The target is the MYST-type histone acetyltransferase domain of Mst2 from Schizosaccharomyces pombe. The site lies toward the domain's C-terminal end, where helices, strands and loops present a mix of nonpolar and charged side chains.

Target sequence: PQPTSIRYLYFGTYRIKPWYTSPYPEEYSCAKNLYICESCLKYMNSDHVLQRHKMKCSWSYPPGDEIYRDKNISIFEVDGQRQPIYCQNLCLLAKMFLHSKMLYYDVEPFLFYVLTEFDGQECKVIGYFSKEKRSASDYNVSCILTLPIYQRRGYGVFLIDFSYLLTQVEGKLGSPEKPLSDLGLVTYRSYWKMRVAKALLEITTPISINAIAKSTSMVCDDVISTLESLSVFKYDPLKKKYVLQLKRDELENVYKAWNIKHPQRVNPKLLRWTP

Starting binder, a 66-residue minibinder: MSKEYKSFKEYLLDNFPDEVATIDEDIFKRLSDEELFFFLARKMSESGRAVIVLQDDGTYYLILRN

Backbone model:
Amino acid sequence: PQPTSIRYLYFGTYRIKPWYTSPYPEEYSCAKNLYICESCLKYMNSDHVLQRHKMKCSWSYPPGDEIYRDKNISIFEVDGQRQPIYCQNLCLLAKMFLHSKMLYYDVEPFLFYVLTEFDGQECKVIGYFSKEKRSASDYNVSCILTLPIYQRRGYGVFLIDFSYLLTQVEGKLGSPEKPLSDLGLVTYRSYWKMRVAKALLEITTPISINAIAKSTSMVCDDVISTLESLSVFKYDPLKKKYVLQLKRDELENVYKAWNIKHPQRVNPKLLRWTP
Amino acid sequence: MSKEYKSFKEYLLDNFPDEVATIDEDIFKRLSDEELFFFLARKMSESGRAVIVLQDDGTYYLILRN
Repeated sequence: PQPTSIRYLYFGTYRIKPWYTSPYPEEYSCAKNLYICESCLKYMNSDHVLQRHKMKCSWSYPPGDEIYRDKNISIFEVDGQRQPIYCQNLCLLAKMFLHSKMLYYDVEPFLFYVLTEFDGQECKVIGYFSKEKRSASDYNVSCILTLPIYQRRGYGVFLIDFSYLLTQVEGKLGSPEKPLSDLGLVTYRSYWKMRVAKALLEITTPISINAIAKSTSMVCDDVISTLESLSVFKYDPLKKKYVLQLKRDELENVYKAWNIKHPQRVNPKLLRWTP
Repeated sequence: MSKEYKSFKEYLLDNFPDEVATIDEDIFKRLSDEELFFFLARKMSESGRAVIVLQDDGTYYLILRN
């Protein structure tokens, strides 16, 4: 990877080392330090400018519709066409932690689903995913990021789960746009295993692959890839045919382990959203 | 039927001749048995012919139906 010219990002009370170069304008991309207002995502190149900005900044949450709230956790839908500066700033911030992100300024075709936590004064950004308003493909996520200071706390799977909730409400099947980051791929594979395991543990009669896809809002290819990772191919001498075998105990272990690891879940009843 | 098969490919030729006929001959020869199973499962999933069945012993079988 190319060395970044920005050494540290100051974001709220955190100092974060960028992982990748982001295409900020020249006077910012050549600076050692970048300062970002955690409310409006405006970038600045000194702490003095940031502190003066904070005295004037009236933003306390992302500039969109609050479509989900569970205690202090909220998700806002922000329209790239209506709020291009905010969304561009979000994309530039995200690029510092996403190797393959390519689109930063042409945000009009996208909706941004911004996950926040309320701290008593404001909704602070934890992460987000973006989604094309009109996708010719089955993509329900274009980019997804949990900020490094919040990673490995379950917010990534929360965002994935939320993206599939939206897909379910739309009556569609979905898959994330490729390529995924290494962390993104691991997180999606874990989520897919849990969803397929849950679906299988609930059946009492034979179920087709397309029925599992429909119940999970996952495209068939993702369901089959997940089954491939969970199963053993073998010859059944009693039935005299080749079968792909999964064990219920292993599915129960997958689902149980996931529930222990991820107690915070998306509650569909708290969604206030229409496609 | 009590017919025994020497290989998975022989099993497929006998039990799914129409589906195997749609597969490029070079692809059919190169794929492992498991790869070929999933190749067919993907093709047959749209028509509901790739089905998961819970067995009495608590195992799930993914099966391809005629």

All structures here are computed, and effects on binding are judged by a model's scoring of the interface, not by measurement. Residues numbered 200 and above belong to the target; those numbered up to 66 belong to the binder.

The binder starts with strand 1 hydrogen-bonded to the backbone of I207 and I209, and strand 2 to that of L244, L246 and R248. Helix 1 lies against F233 and Y242, and helix 4 runs from F233 past I224 to I209.

## Round 1

The changes are F8W, S45D and L54Y. F8 in helix 1 rests on F233 and Y242, S45 in helix 4 touches I209, and L54 in strand 1 has no lasting contact.

The variant scores below the starting design and is dropped. W8 keeps the same partners, Y54 reaches R248, and D45 trades I209 for C220. Hydrogen bonds from R42 to S225 and Y61 to D236 disappear. An aspartate near the acidic D221 may be unfavorable, though no change is isolated.

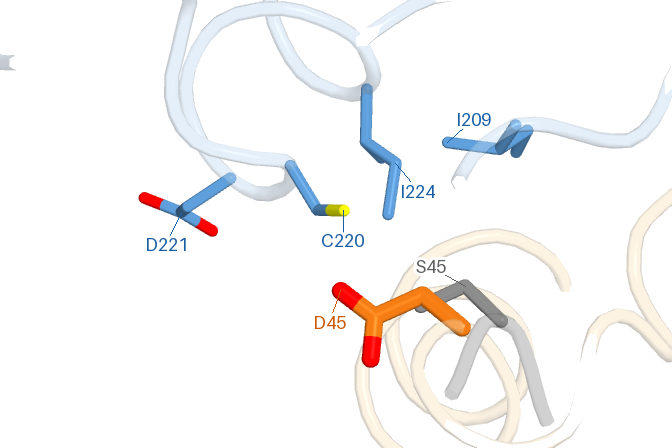
S45D beside I209, C220, D221 and I224, with the old side chain gray, the new one orange and target residues blue. The close-ups each come from a single predicted structure, whose polar contacts are dashed; a bond that most other predictions lack is treated as absent in the text.

## Round 2

E4D shortens a loop residue with no regular partner, and I63V trims a strand 2 residue that grazes V243.

Predicted binding is essentially unchanged, so the starting design stays. D4 forms a salt bridge with K240, while V63 still only grazes V243. A charge pair this peripheral probably adds little.

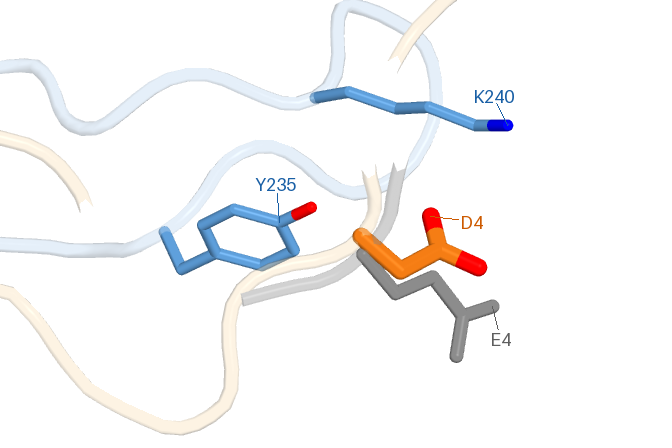
E4D with target residues Y235 and K240.

## Round 3

K3A alters a loop residue with no consistent contact. V53P replaces a strand 1 residue lying against P206.

This pair scores far below the starting design and is discarded. A3 reaches Y235, but P53 hardly meets P206, V51 loses P206, and I52 loses I209. Proline lacks a backbone NH and may distort the strand here, making it the likelier cause.

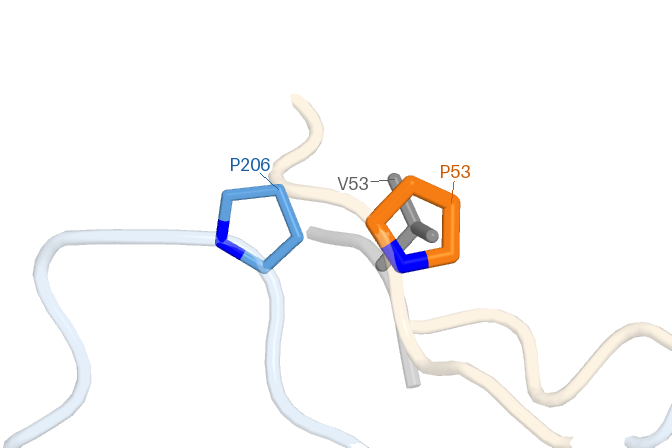
V53P next to target residue P206.

## Round 4

E34Q, Y60Q and R65K come together. E34 in helix 4 touches F233 and sits near the like-charged E228; R65, in a loop, brushes P206. Y60 in strand 2 lies among L200, I203, L246, R248 and L251, hydrogen-bonding to R248 and the L200 backbone.

Predicted binding is weaker, and the starting design stands. Q34 removes the charge repulsion, and K65 has no stable partner. Q60 keeps the bond to L200 but no longer packs against L246, R248 or L251. A polar amide may suit this largely nonpolar pocket poorly.

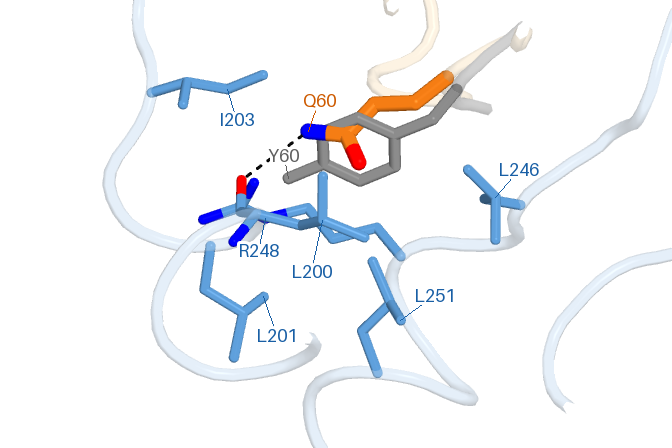
Y60Q among L200, L201, I203, L246, R248 and L251.

## Round 5

The changes are Y11E, E46L and L54Y. Y11 in helix 1 leans on K241 and Y242, E46 in helix 4 skims N210 and C220, and L54 has no regular partner.

The variant scores level with the starting design and is not kept. E11 retains only a faint touch on Y242, L46 makes a backbone hydrogen bond to N210, and Y54 again meets R248. Either these contacts matter little or gains offset losses.

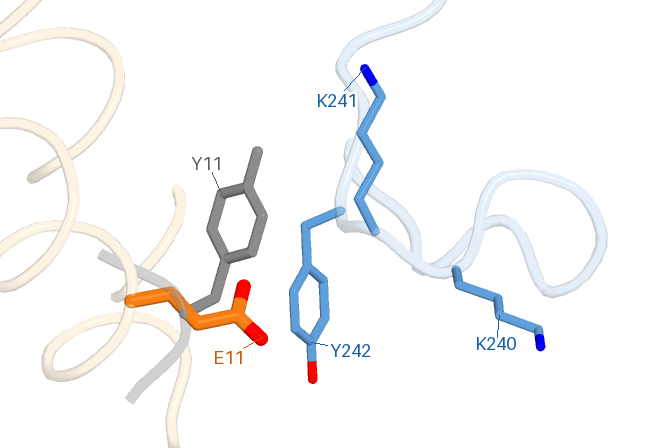
Y11E near K240, K241 and Y242.

## Round 6

F38I and Y60L replace aromatic residues with aliphatic ones. F38 in helix 4 contacts I224, E228 and L244; Y60 occupies the pocket by L200, I203 and L246.

The pair is predicted to improve binding and becomes the best design so far. I38 keeps I224 and E228. L60 gives up the tyrosine's side-chain hydrogen bonds but holds L200, I203 and L246. Set beside Q60, this suggests that nonpolar fit matters more here than hydrogen bonding, although F38I may share the credit.

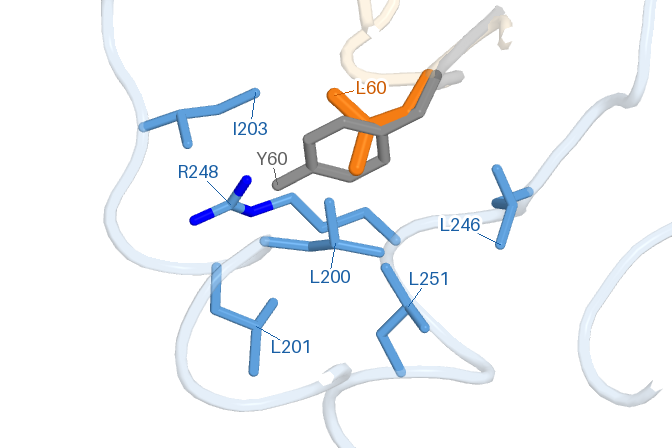
Y60L among L200, L201, I203, L246, R248 and L251.

## Round 7

I38V, I52M and L54P are applied to that design. I38 touches I224 and E228. In strand 1, I52 sits against L200, I203, I207 and L227, while L54 makes no lasting contact.

Predicted binding is stronger, and all three changes are carried forward in the best design so far. V38 keeps only E228. M52 retains L200 and L227 and reaches I212 and L246 in place of I203 and I207. P54 nestles against I203, T204, T205 and P206. Its rigid ring plausibly fits this target loop, but the individual contributions are not separated.

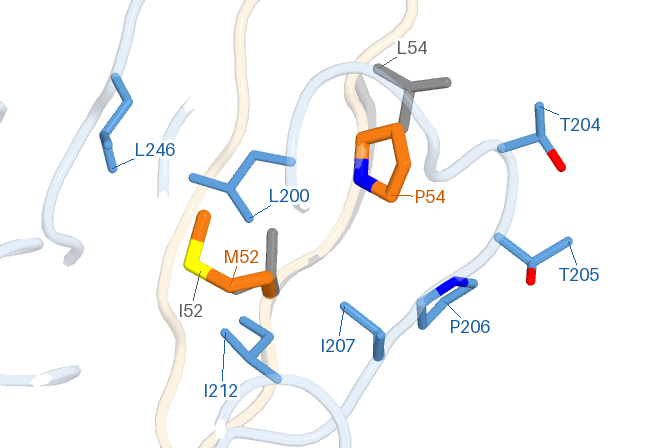
I52M and L54P with L200, T204, T205, P206, I207, I212 and L246.

## Round 8

E34R reverses the charge beside E228, at a residue that also touches F233. M52V shortens the side chain contacting L200, I212, L227 and L246.

By the score, the variant ties with the best design so far and is set aside. R34 gains a salt bridge with E228 and hydrogen bonds to the E228 and S231 backbone. V52 packs only against L200 but keeps its backbone bond to I207. The effects could cancel, or both could be small.

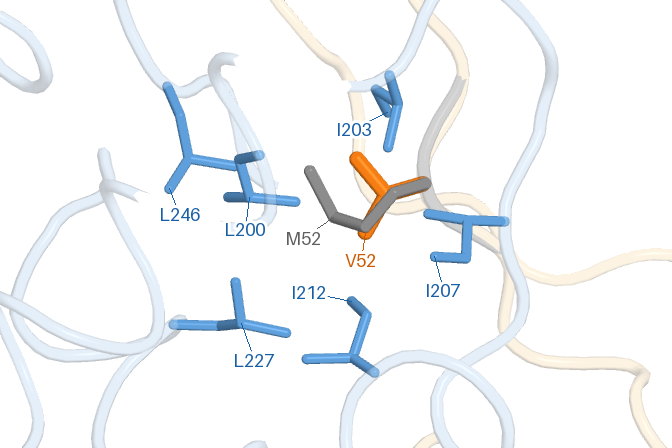
M52V among L200, I203, I207, I212, L227 and L246.

## Round 9

S45A accompanies M52V. S45 touches I209 and now makes a backbone hydrogen bond to N210; M52 fills the space between L200, I212, L227 and L246.

Predicted binding holds steady, and neither change is adopted. A45 preserves both contacts, so the hydroxyl seems dispensable. V52 again packs only against L200, suggesting that methionine's reach is not essential.

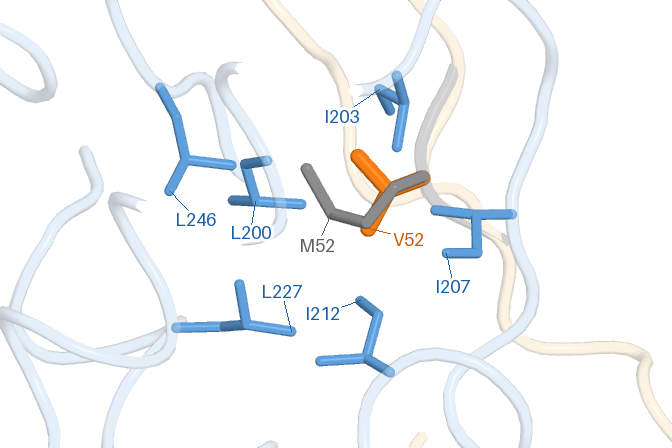
M52V with target residues L200, I203, I207, I212, L227 and L246.

## Round 10

S2G alters a loop residue without a regular partner, and E34R again replaces the glutamate by E228 and F233.

The score shows no clear difference, leaving the best design so far in place. G2 brushes K240, and R34 pairs with E228. With M52 intact, the salt bridge still brings no evident gain, perhaps because water competes for these charges.

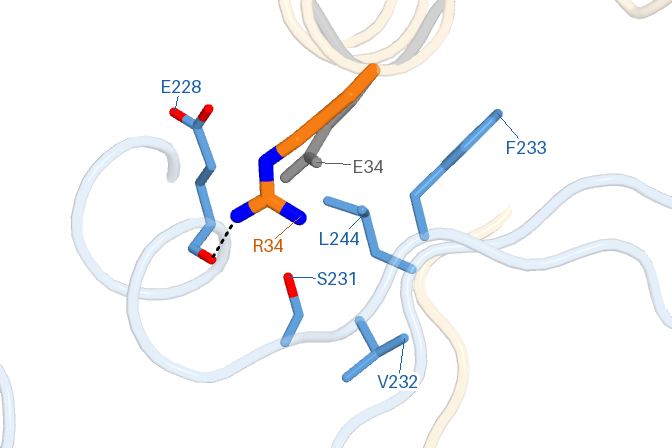
E34R near E228, S231, V232, F233 and L244.

## Round 11

E4D is combined with E34R. E4 has no consistent contact, and E34 lies against F233, close to E228.

The variant is neither superior nor inferior by the score, and is not retained. D4 pairs with K240 and R34 with E228. Even together, these salt bridges appear to add little.

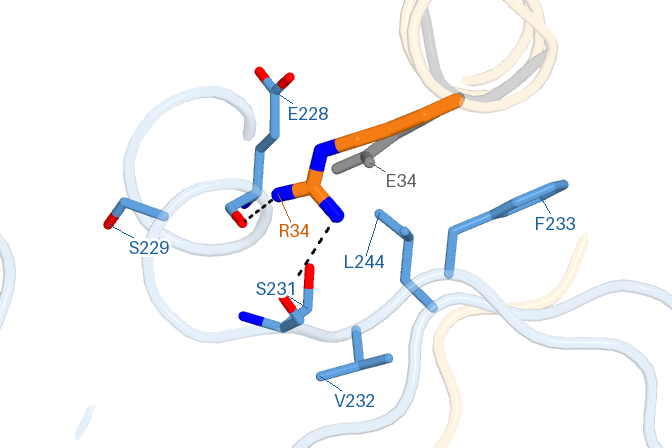
E34R near E228, S229, S231, V232, F233 and L244.

## Round 12

F8A removes the ring resting on F233 and Y242. S45R lengthens the residue next to I209 and N210.

Predicted binding stays about the same, so the best design so far remains. A8 still touches both aromatic partners, and F37 now reaches Y242, possibly compensating. R45 adds C220 and a side-chain hydrogen bond to N210. Q55 loses its bond to K239 with no evident net cost.

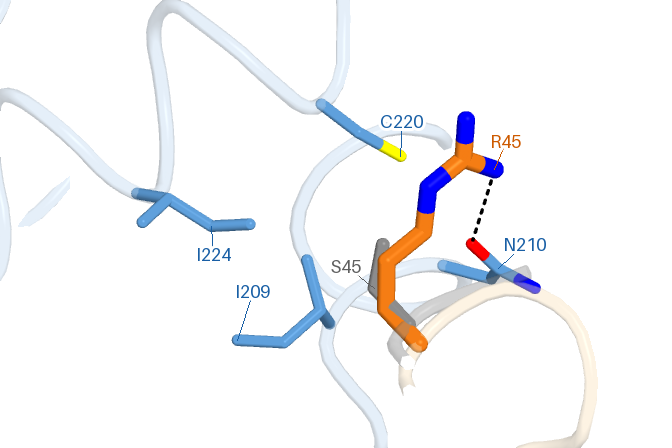
S45R beside I209, N210, C220 and I224.

## Round 13

F8W enlarges the ring against F233 and Y242. Q55L replaces the strand 1 residue that hydrogen-bonds to K239.

Together they are predicted to impair binding and are dropped. W8 keeps its partners and adds a backbone bond to Y242, while L55 has no stable contact. Tryptophan also appeared in the lower-scoring round 1 and may be too bulky, though leucine beside the charged K239 could contribute.

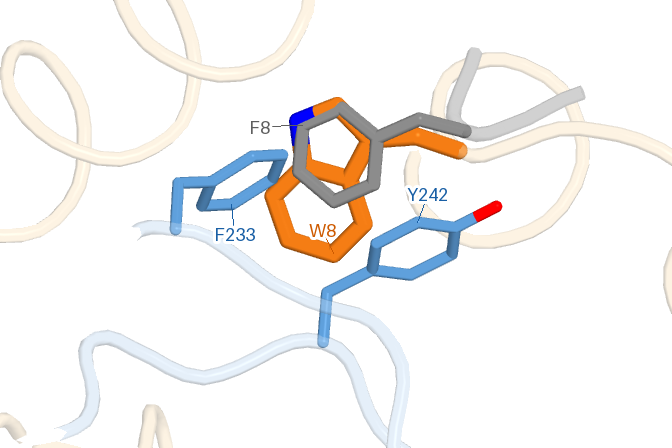
F8W against F233 and Y242.

## Round 14

D33L changes a helix 4 residue touching F233. P54A removes the ring lying along I203, T204, T205 and P206.

Predicted binding is much weaker, and the pair is discarded. L33 adds Y242, which Y11 loses. A54 keeps only I203, and Q55 no longer bonds to K239. Losing the proline's fit is a plausible cause, consistent with round 7, but D33L cannot be excluded.

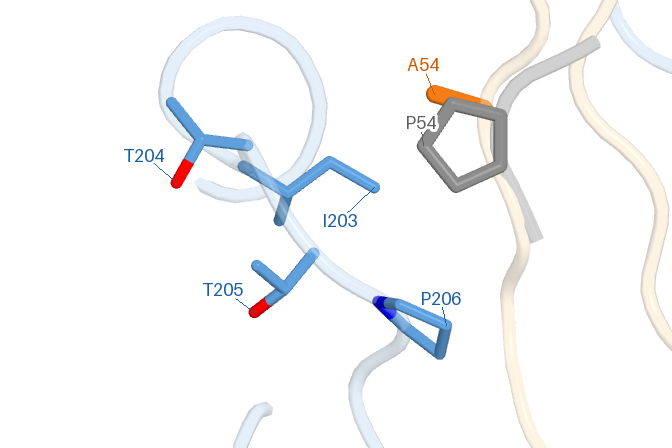
P54A beside I203, T204, T205 and P206.

## Round 15

The changes are S2G, L40M and M52V. Neither S2 nor L40, in helix 4, has a lasting target contact; M52 touches L200, I212, L227 and L246.

The variant scores on a par with the best design so far and is not kept. G2 skims K240, M40 has no regular partner, and V52 packs only against L200. Position 52 again seems tolerant of a smaller nonpolar residue.

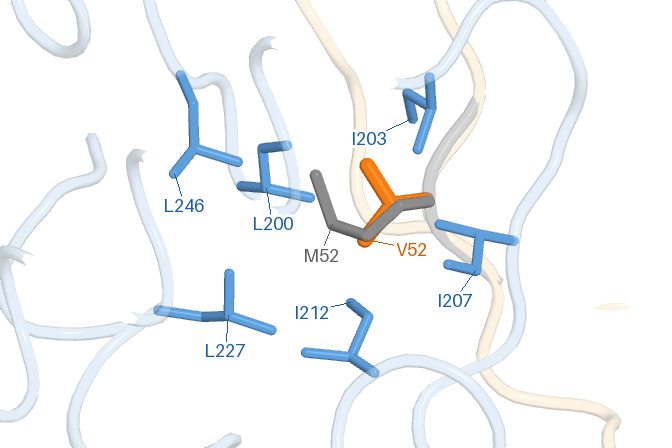
M52V surrounded by L200, I203, I207, I212, L227 and L246.

## Round 16

A50L, M52V and Q55E all fall in strand 1. A50 hydrogen-bonds to I209 backbone to backbone, M52 contacts L200, I212, L227 and L246, and Q55 bonds to K239.

The variant is inferior by the score and is dropped. L50 adds packing against I209 and I224, V52 again loses reach, and E55 forms a salt bridge with K239. Since M52V was tolerated earlier, suspicion falls on A50L or Q55E. Leucine may crowd the interface, but the contacts give no clear explanation.

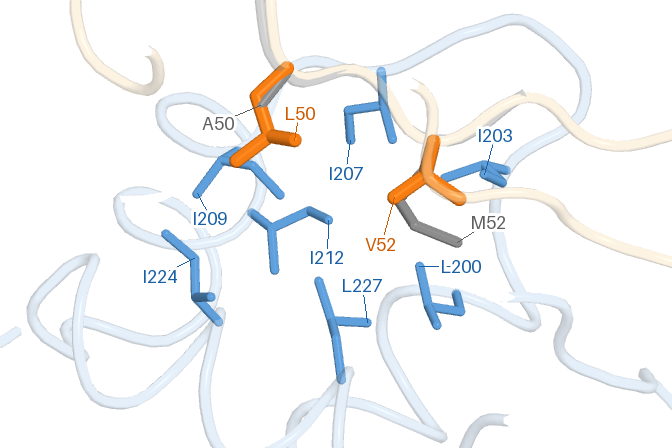
M52V and A50L with L200, I203, I207, I209, I212, I224 and L227.

## The best design and what the target wants

The best design overall comes from round 7. It carries F38V, I52M, L54P and Y60L, scores above the starting design, and has a confidently predicted interface.

Final sequence: MSKEYKSFKEYLLDNFPDEVATIDEDIFKRLSDEELFVFLARKMSESGRAVMVPQDDGTLYLILRN

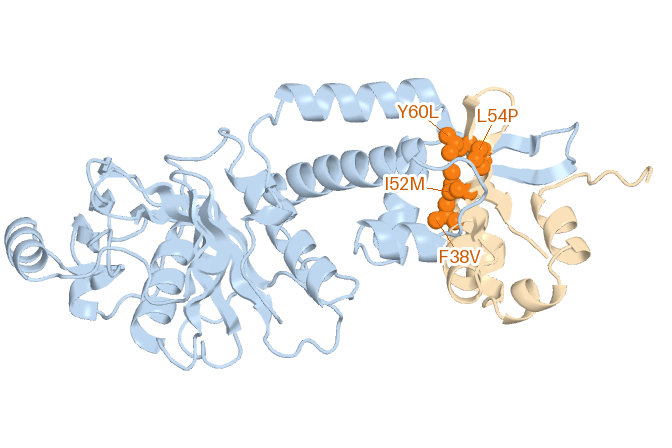
The final complex, with the target pale blue, the binder pale orange and side chains that differ from the start as orange spheres.

The predictions favor a binder anchored by backbone pairing: positions 50 and 52 with target I209 and I207, and positions 58, 60 and 62 with R248, L246 and L244. Around this frame they favor nonpolar side chains, with leucine at 60 against L200 and I203, methionine or valine at 52, and proline at 54 along the I203 to P206 loop. Position 38 accepts a small branched residue. F37, L62 and the R42 salt bridge to D221 persist at the interface, though they were never varied.

Added salt bridges to E228 or K240 bring no clear predicted gain. Proline at 53 and alanine at 54 appear in the largest losses and are the first things to avoid. Tryptophan at 8, aspartate at 45, glutamine at 60, leucine at 50, and leucine or glutamate at 55 also warrant caution, although each was tried only alongside other changes.